# Editing a minibinder against a putative pyridoxamine 5'-phosphate oxidase domain

The target is a pyridoxamine 5'-phosphate oxidase putative domain-containing protein from unclassified Oscillospiraceae.

Target sequence: MAFSISPEAAQAIRDKESVKIVATIGKEGIPHAAVKDSLKVLDDGTLAFYELLETSQTQKNLVYSIWFNKYVSVTVVTKDGRSYQLKGIPRRAVVAGRRFLKAYEEVQRTLGPDADLSAIWLIRPELEREGTYRVRREEEEALHPYELHVDRIAKEEYR

Starting binder: MTEEEFLSENWSEADERAKLVVVKLADAYGVPLELLKAKYRQGHTPKQLYKLARAARNDDDDDEDGEEEIDSYIQQLEMAAEDEQQ

In silico complex, binder last:
């Protein structure tokens, strides 16, 4: 069963003004969320981001996830309020080769010559969810009309 | 007890670092990650896995300086994992 990121979510990820958050859980089940400004979509639809710190909680949780096939969640929120959630299992930590060298050089240009790069984490997205309130509200009203109890209680026809 | 349950029960900070080393070795030396994971589960240490991955490397060494830096980096991670187990 083939999955691909929607064009809208991919565009949101490529937008430099978007907030991009990676959420992970380790062995203790405690959620950890961190902004990953480097998040991008590769040509094959793989999600990639740079982990700069060797001992970060994000990396510890990614190690747990890649070892035990656990999902991570990526949230992207655009400046105009659109929201997308993507979920997948980490597949690889890139630490060498041309892709790593280019990312290492980018990190140094952006953060200075003392900055380091621990890994580029690759996540294959498998699930996407629309998170934009207006869209979600329309779905709620269409699929679950009887769950708006407050409106029904206030309506004259229920008195 | 399943293998996943056993590994979860024995997950320590030192073991966590060892598992990171395994993931990085697979990419650095082009060895299938599932192979290295299996050997780790069989009791191979990160140092043993480093030596196996290095020996299994099958390329022409077109970038000697890059390889040396990667090898040194991986060895530093391996030594850090060993020190924490003491």
């Amino acid at each position: 069963m083939a999955f691909s990121i929607s064009p809208e979510a991919a565009q949101a990820i490529r937008d430099k003004e978007s907030v991009k958050i990676v959420a992970t859980i380790g062995k203790e089940g405690i959620p950890h969320a961190a902004v990953k400004d480097s998040l991008k979509v590769l040509d094959d639809g793989t999600l990639a981001f740079y982990e700069l710190l060797e001992t970060s909680q994000t990396q510890k949780n990614l190690v747990y996830s890649i070892w035990f096939n656990k999902y991570v969640s990526v949230t992207v929120v655009t400046k105009d309020g659109r929201s997308y959630q993507l979920k997948g299992i980490p597949r690889r930590a890139v630490v060498a080769g041309r892709r790593f060298l280019k990312a290492y050089e980018e990190v140094q240009r952006t953060l200075g010559p003392d900055a380091d790069l621990s890994a580029i984490w690759l996540i294959r997205p498998e699930l996407e969810r629309e998170g934009t309130y207006r869209v979600r509200r329309e779905e709620e009203e269409a699929l679950h009309p009887y769950e708006l109890h407050v409106d029904r209680i206030a309506k004259e026809e229920y008195r | 007890m399943t293998e996943e349950e056993f590994l979860s029960e024995n997950w320590s900070e030192a073991d966590e670092r060892a598992k990171l080393v395994v993931v990085k070795l697979a990419d650095a030396y082009g060895v299938p990650l599932e192979l290295l994971k299996a050997k780790y589960r069989q009791g191979h240490t990160p140092k043993q896995l480093y030596k196996l991955a290095r020996a299994a490397r099958n390329d022409d060494d077109d970038d000697e300086d890059g390889e040396e830096e990667i090898d040194s980096y991986i060895q530093q991670l391996e030594m850090a994992a060993e020190d924490e187990q003491q």

All structures and outcomes here are computed predictions of the interface, and none has been tested experimentally.

## Around the target's W67 and F68

Q: Round 1 makes L7E+K37A in the starting binder, our first template. L7 rests on the target's F68, while K37 lies against W67 and hydrogen bonds to the backbone of I66. What happens?

A: The predicted effect is strongly negative, so the template stays. The variant has no reliable pose. Alanine can neither donate lysine's hydrogen bond nor cover much of a tryptophan ring, but the two edits cannot be judged separately here.

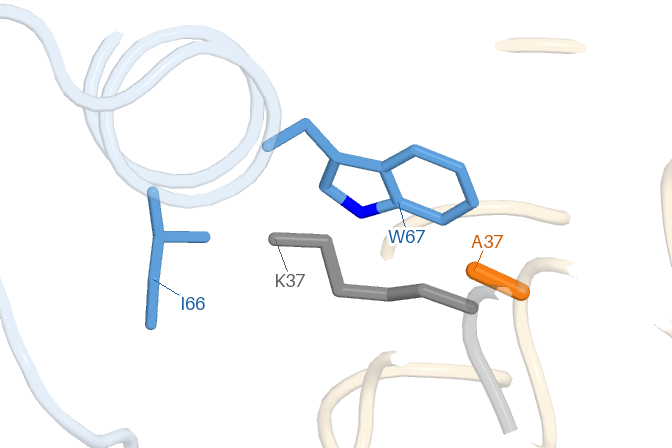
K37A beside the target's I66 and W67, with the old side chain in gray, the new one in orange and target residues in blue. Throughout, dashed lines are the polar contacts of just the one model drawn; the text follows the consensus of the predictions, so the two can differ.

Q: Round 2 tries K37F+L77F. K37 meets the target's I66 and W67, and L77 only grazes its E54. How do phenylalanines fare?

A: The pair is predicted to weaken binding sharply, and no convincing complex forms in the model. A ring at 37 may be too rigid to replace lysine, though L77F could also contribute.

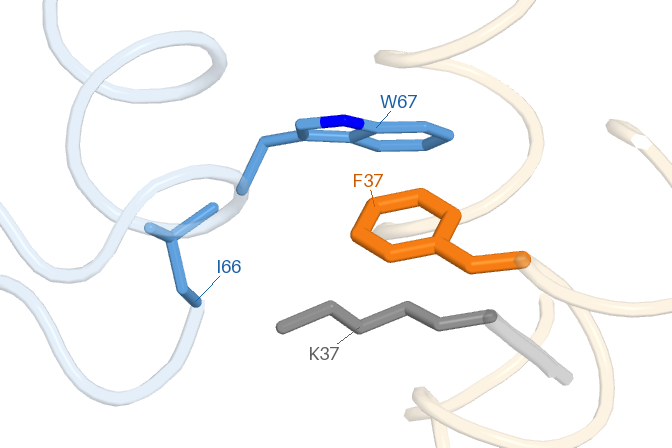
K37F with the target's I66 and W67.

Q: Round 3 combines E4V+R17A+K24Q. E4 touches the target's F68, and R17 brushes T55. K24 forms a salt bridge with E54, leans on V95 and hydrogen bonds to S118 and its backbone. What follows?

A: This variant badly underperforms in silico, with no dependable placement. Neutral glutamine cannot keep the salt bridge, which makes K24Q a plausible but unproven cause.

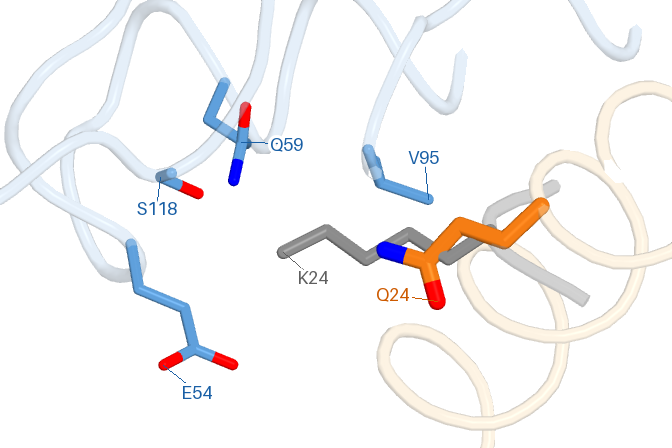
K24Q with the target's E54, Q59, V95 and S118.

Q: Round 4 makes K37L alone, at the lysine that contacts the target's I66 and W67. How does leucine compare?

A: It is expected to hurt a great deal, and the pose becomes uncertain. This time the result belongs to position 37. Hydrophobicity alone seems insufficient, perhaps because lysine pairs a long, flexible chain for the ring with a polar tip for the backbone.

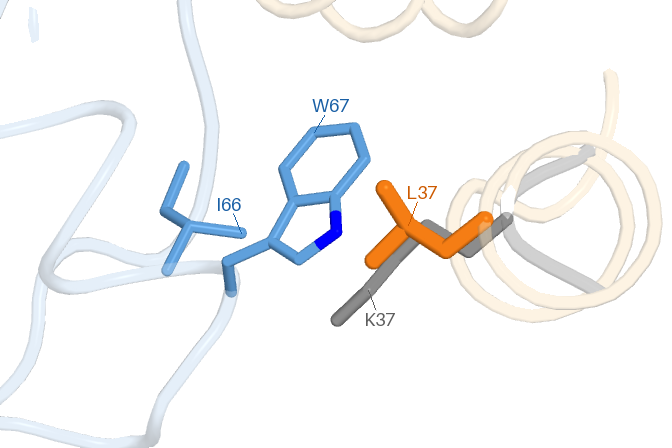
K37L with the target's I66 and W67.

Q: Round 5 tests E4R+K37R. E4 sits on the target's F68, and K37 on W67 with its hydrogen bond to I66. What do arginines do?

A: They are predicted to diminish binding greatly, although a pose is found. R37 lies on W67 and hydrogen bonds to the backbones of I66 and W67, while R4 makes no lasting contact. The binder's V23 gains contact with W67, and its K19 loses a backbone hydrogen bond there. Since R37 does much of what lysine did, the contacts do not readily explain so large a drop.

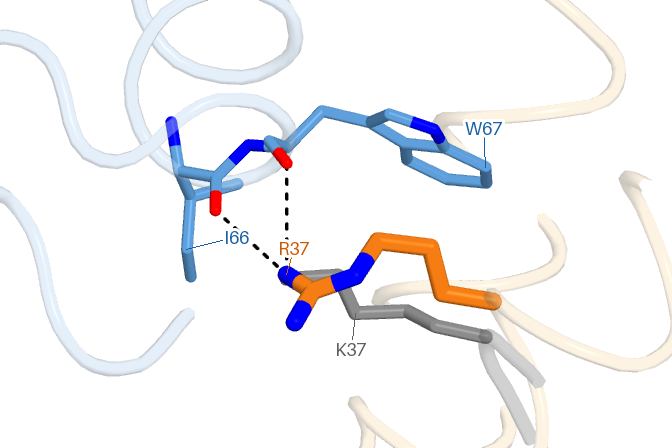
K37R with the target's I66 and W67.

## Binder helix 2 and the target's R92 to A96

Q: Round 6 brings L20Q+D27N. L20 nestles against the target's Q59 and V63. The binder's D27 forms a salt bridge with R92, lies along A93, V94 and V95, and hydrogen bonds to the V95 backbone. What is the result?

A: The predicted effect is heavily negative, with no trustworthy pose. Asparagine keeps aspartate's shape without its charge, and glutamine puts a polar group beside V63. Either could be costly.

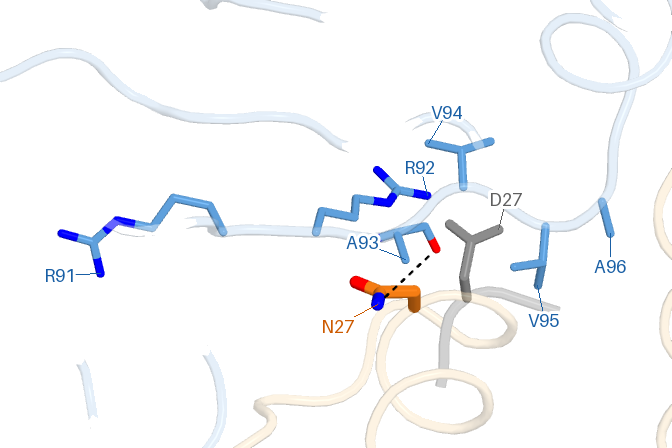
D27N with the target's R91 through A96.

Q: Round 7 is D27L+L33K+L77A. D27 pairs with the target's R92 and adjoining strand, L33 contacts I66, and L77 skims E54. How does it do?

A: The set is predicted to weaken binding severely, and the model cannot place it with confidence. Leucine removes the charge facing R92, while lysine adds one beside nonpolar I66. Both look like mismatches, but neither is isolated.

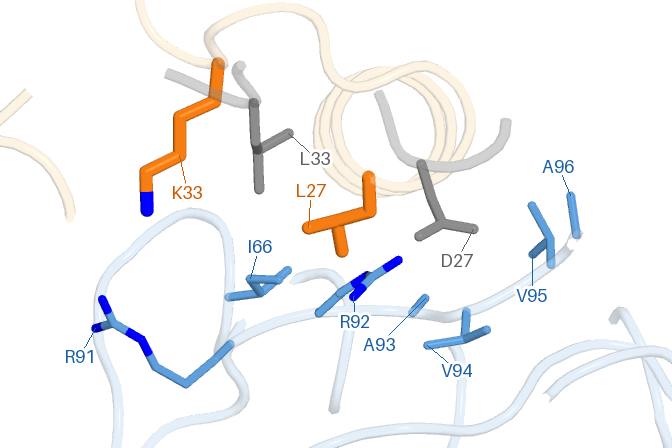
D27L+L33K, overlaid on the template's pose, with the target's I66 and R91 through A96.

Q: Round 8 applies V22Y+A28S+Y73G. V22 touches the target's W67, A28 just reaches V95 and A96, and Y73 hydrogen bonds to E54. What comes of it?

A: The variant falls far short of the template in silico and has no settled pose. Tyrosine may crowd W67, and glycine gives up the side-chain hydrogen bond while possibly loosening helix 5.

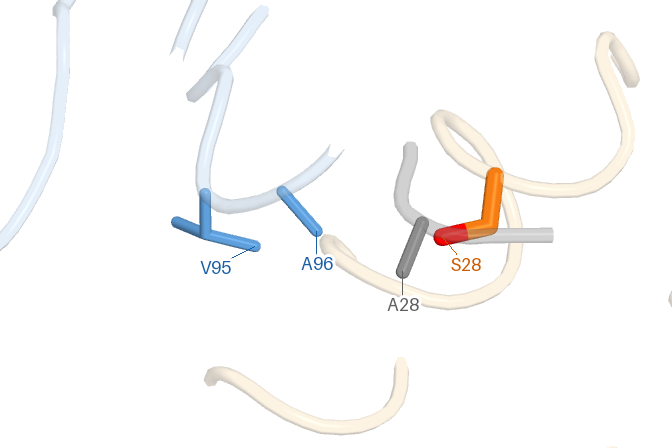
A28S with the target's V95 and A96.

## The binder's N-terminal region and the target's helix

Q: Round 9 makes only W11H. This loop tryptophan rests against the target's K27, Y64 and F68. What does a smaller ring do?

A: It outperforms in silico, and W11H enters the template. H11 has no persistent target contact, but the binder's E16 gains a salt bridge with the target's K27, and V23 meets W67. The hydrogen bonds from the binder's K19 to W67 and K37 to I66 disappear. Perhaps the bulky tryptophan held this region in a less favorable arrangement. A residue can touch the target extensively and still be worth replacing.

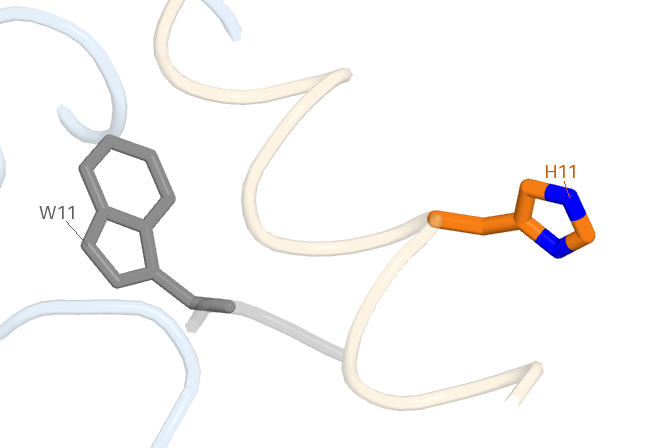
W11H, with the W11 binder overlaid on the variant's pose and no target residue near enough to draw.

Q: Round 10 tries V23L+Y73H+E84T. V23 now contacts the target's W67, Y73 touches and hydrogen bonds to E54, and E84 hydrogen bonds to T55. What is the verdict?

A: These edits are expected to hurt considerably and are dropped. L23 reaches V63, I66 and W67, H73 shifts to V95 and F100, and T84 has no stable contact. The binder's D27 also leaves A93. Losing the hydrogen bonds to E54 and T55 may matter, or the larger residue at 23 may nudge helix 2 out of place.

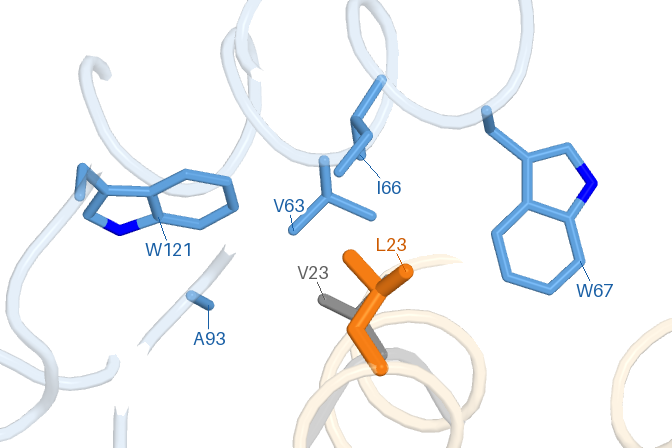
V23L with the target's V63, I66, W67, A93 and W121.

Q: Round 11 makes L7E+S8N+K19M. In this template, L7 and S8 have no consistent target contact, and K19 lies on the target's W67. How does the trio perform?

A: It is predicted to boost binding and joins the template. E7 forms a salt bridge with the target's K70, hydrogen bonds to Y64 and touches F68. Both E7 and N8 make backbone hydrogen bonds with the target's K27. M19 covers W67 and F68, with a backbone hydrogen bond to W67. The binder's F6 settles on those rings too, and K37 regains its bond to I66, while the E16 salt bridge and the V23 contact with W67 go.

Methionine against aromatic rings and glutamate beside lysine are both plausible gains, though the credit is shared. L7E also appeared in round 1, so its value may depend on the edits around it.

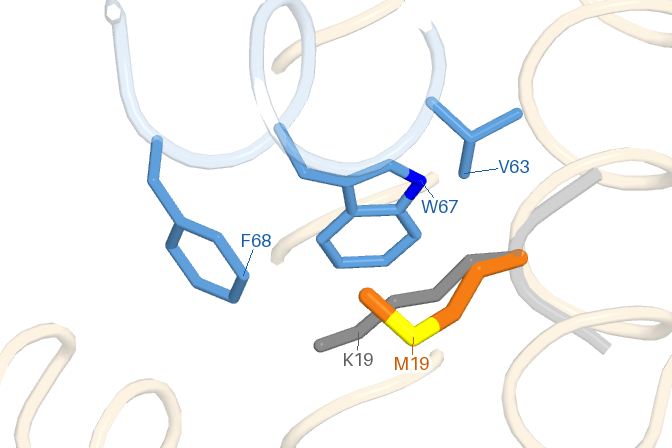
K19M with the target's V63, W67 and F68.

Q: Round 12 tests E9M+E16M. E9 has a backbone hydrogen bond with the target's K27, and E16 only skirts K60 and V63. What do methionines bring?

A: The predicted effect is positive, and the template takes both. M9 hardly meets K27, whereas M16 lies against V63 and Y64. Extra nonpolar coverage of the target's helix is the likeliest reason, although E16M is not tested alone.

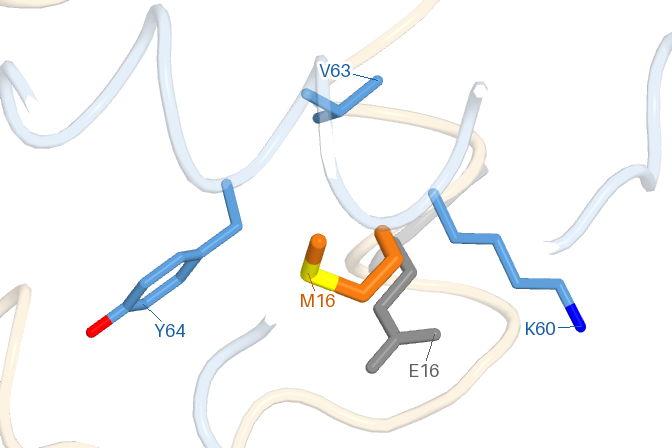
E16M with the target's K60, V63 and Y64.

## The binder's contacts with I66 and W67

Q: Round 13 combines V22A+D27Q+D65Q. V22 touches the target's W67, D27 engages R92 through V95, and D65 has no regular contact. What happens?

A: The combination is predicted to diminish binding drastically, leaving no credible pose. Alanine offers W67 less surface, and glutamine, like asparagine and leucine before it, lacks the charge to pair with R92. That pattern suggests D27 matters, though other edits accompany each replacement.

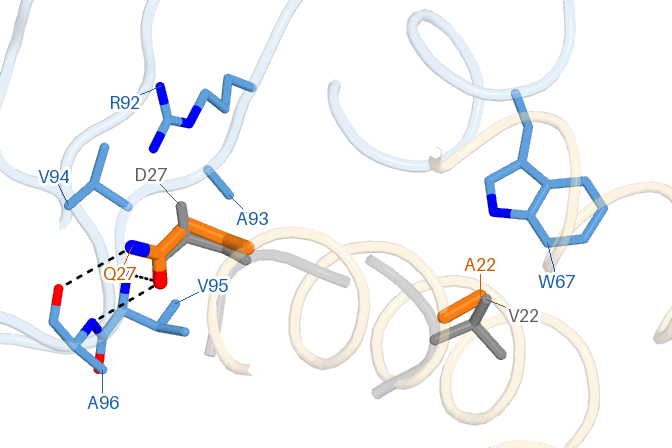
D27Q+V22A with the target's W67 and R92 through A96.

Q: Round 14 makes F6L+L33F. F6 rests on the target's W67 and F68, and L33 on I66. How does the exchange go?

A: It underperforms by a wide margin in silico. L6 keeps both partners, F33 reaches I66 and W67, and E7 engages Y64. However, the binder's K37 loses its hydrogen bond to I66, and Y73 stops resting on E54. The ring at 33 may crowd K37, one helical turn away, or leucine may cover the target's rings less well.

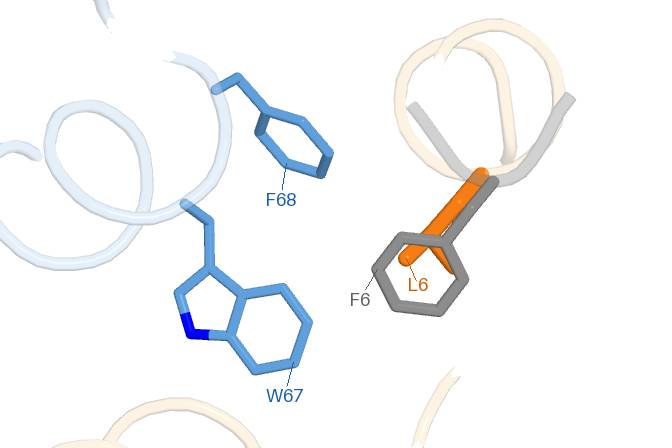
F6L with the target's W67 and F68.

Q: Round 15 tries V23I+Y40W. V23 now sits against the target's I66, and Y40 against W67. What is the effect?

A: The pair is predicted to weaken binding substantially. I23 touches V63, I66 and W67, W40 stays on W67, and E7 hydrogen bonds to Y64. But the binder's F6 leaves W67, and M19 loses both its backbone bond to W67 and its contact with F68. Added bulk may displace well-fitted neighbors, an idea consistent with V23L earlier.

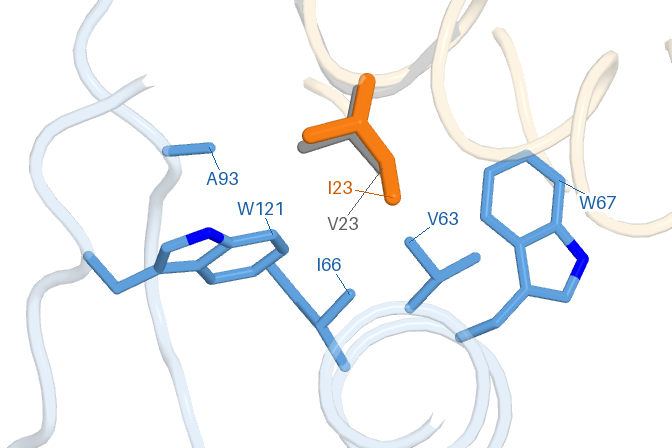
V23I with the target's V63, I66, W67, A93 and W121.

Q: Round 16 applies V22I+D65Y+G66I. V22 contacts the target's W67, D65 has no firm partner, and G66 grazes V95 and A96. How does it fare?

A: It is expected to hurt, though less severely than round 15, and the template stays. I22 remains on W67, while Y65 and the binder's I66 only brush the target's D116 and V95, respectively. The binder's D27 gains a hydrogen bond to the A96 backbone, but K24 loses its bond to the S118 backbone, and E69 approaches the target's E54. Repulsion between these glutamates may contribute.

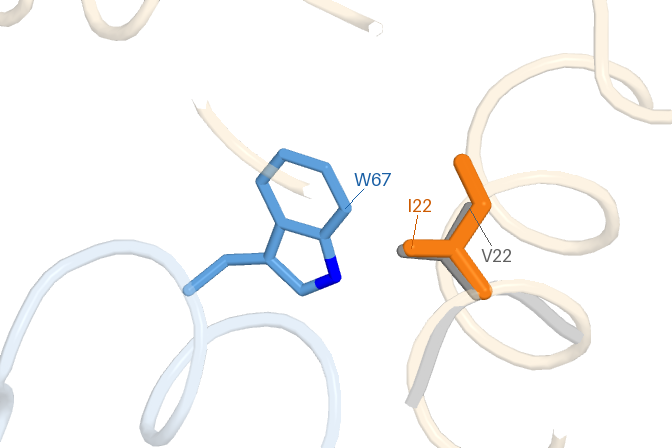
V22I with the target's W67.

## What this target wants

The best design is the round 12 template, carrying L7E+S8N+E9M+W11H+E16M+K19M. It has a confidently modelled interface and far outperforms the start in silico.

Final binder: MTEEEFENMNHSEADMRAMLVVVKLADAYGVPLELLKAKYRQGHTPKQLYKLARAARNDDDDDEDGEEEIDSYIQQLEMAAEDEQQ

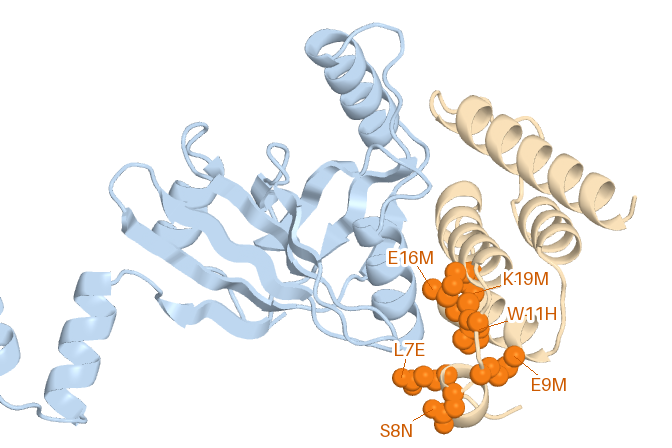
The whole final complex, with the target in pale blue, the binder in pale orange and side chains that differ from the start as orange spheres.

The predictions favor close-fitting, largely nonpolar coverage of the target's helix. The binder's F6, M19, V22 and Y40 surround W67, with F6 and M19 also covering F68. V23 and L33 meet I66, while M16 and L20 cover V63 and its neighbors. Position 37 appears to need a long chain with a hydrogen-bonding tip, and lysine fares best among the variants tried.

They also favor complementary charges around that patch: the binder's D27 against the target's R92, K24 against E54, E7 against K70, and E13 against K60. D27 and K24 additionally bond to the target's backbone, while the binder's I70, E69 and Y73 rest on V95, F100 and E54, respectively.

The predictions argue against leucine at binder position 37 and prefer histidine to tryptophan at 11. Less certainly, because the edits come in groups, they discourage neutralizing D27 or K24, replacing Y73, adding bulk at 22, 23, 33 or 40, and bringing an acidic side chain close to the target's E54.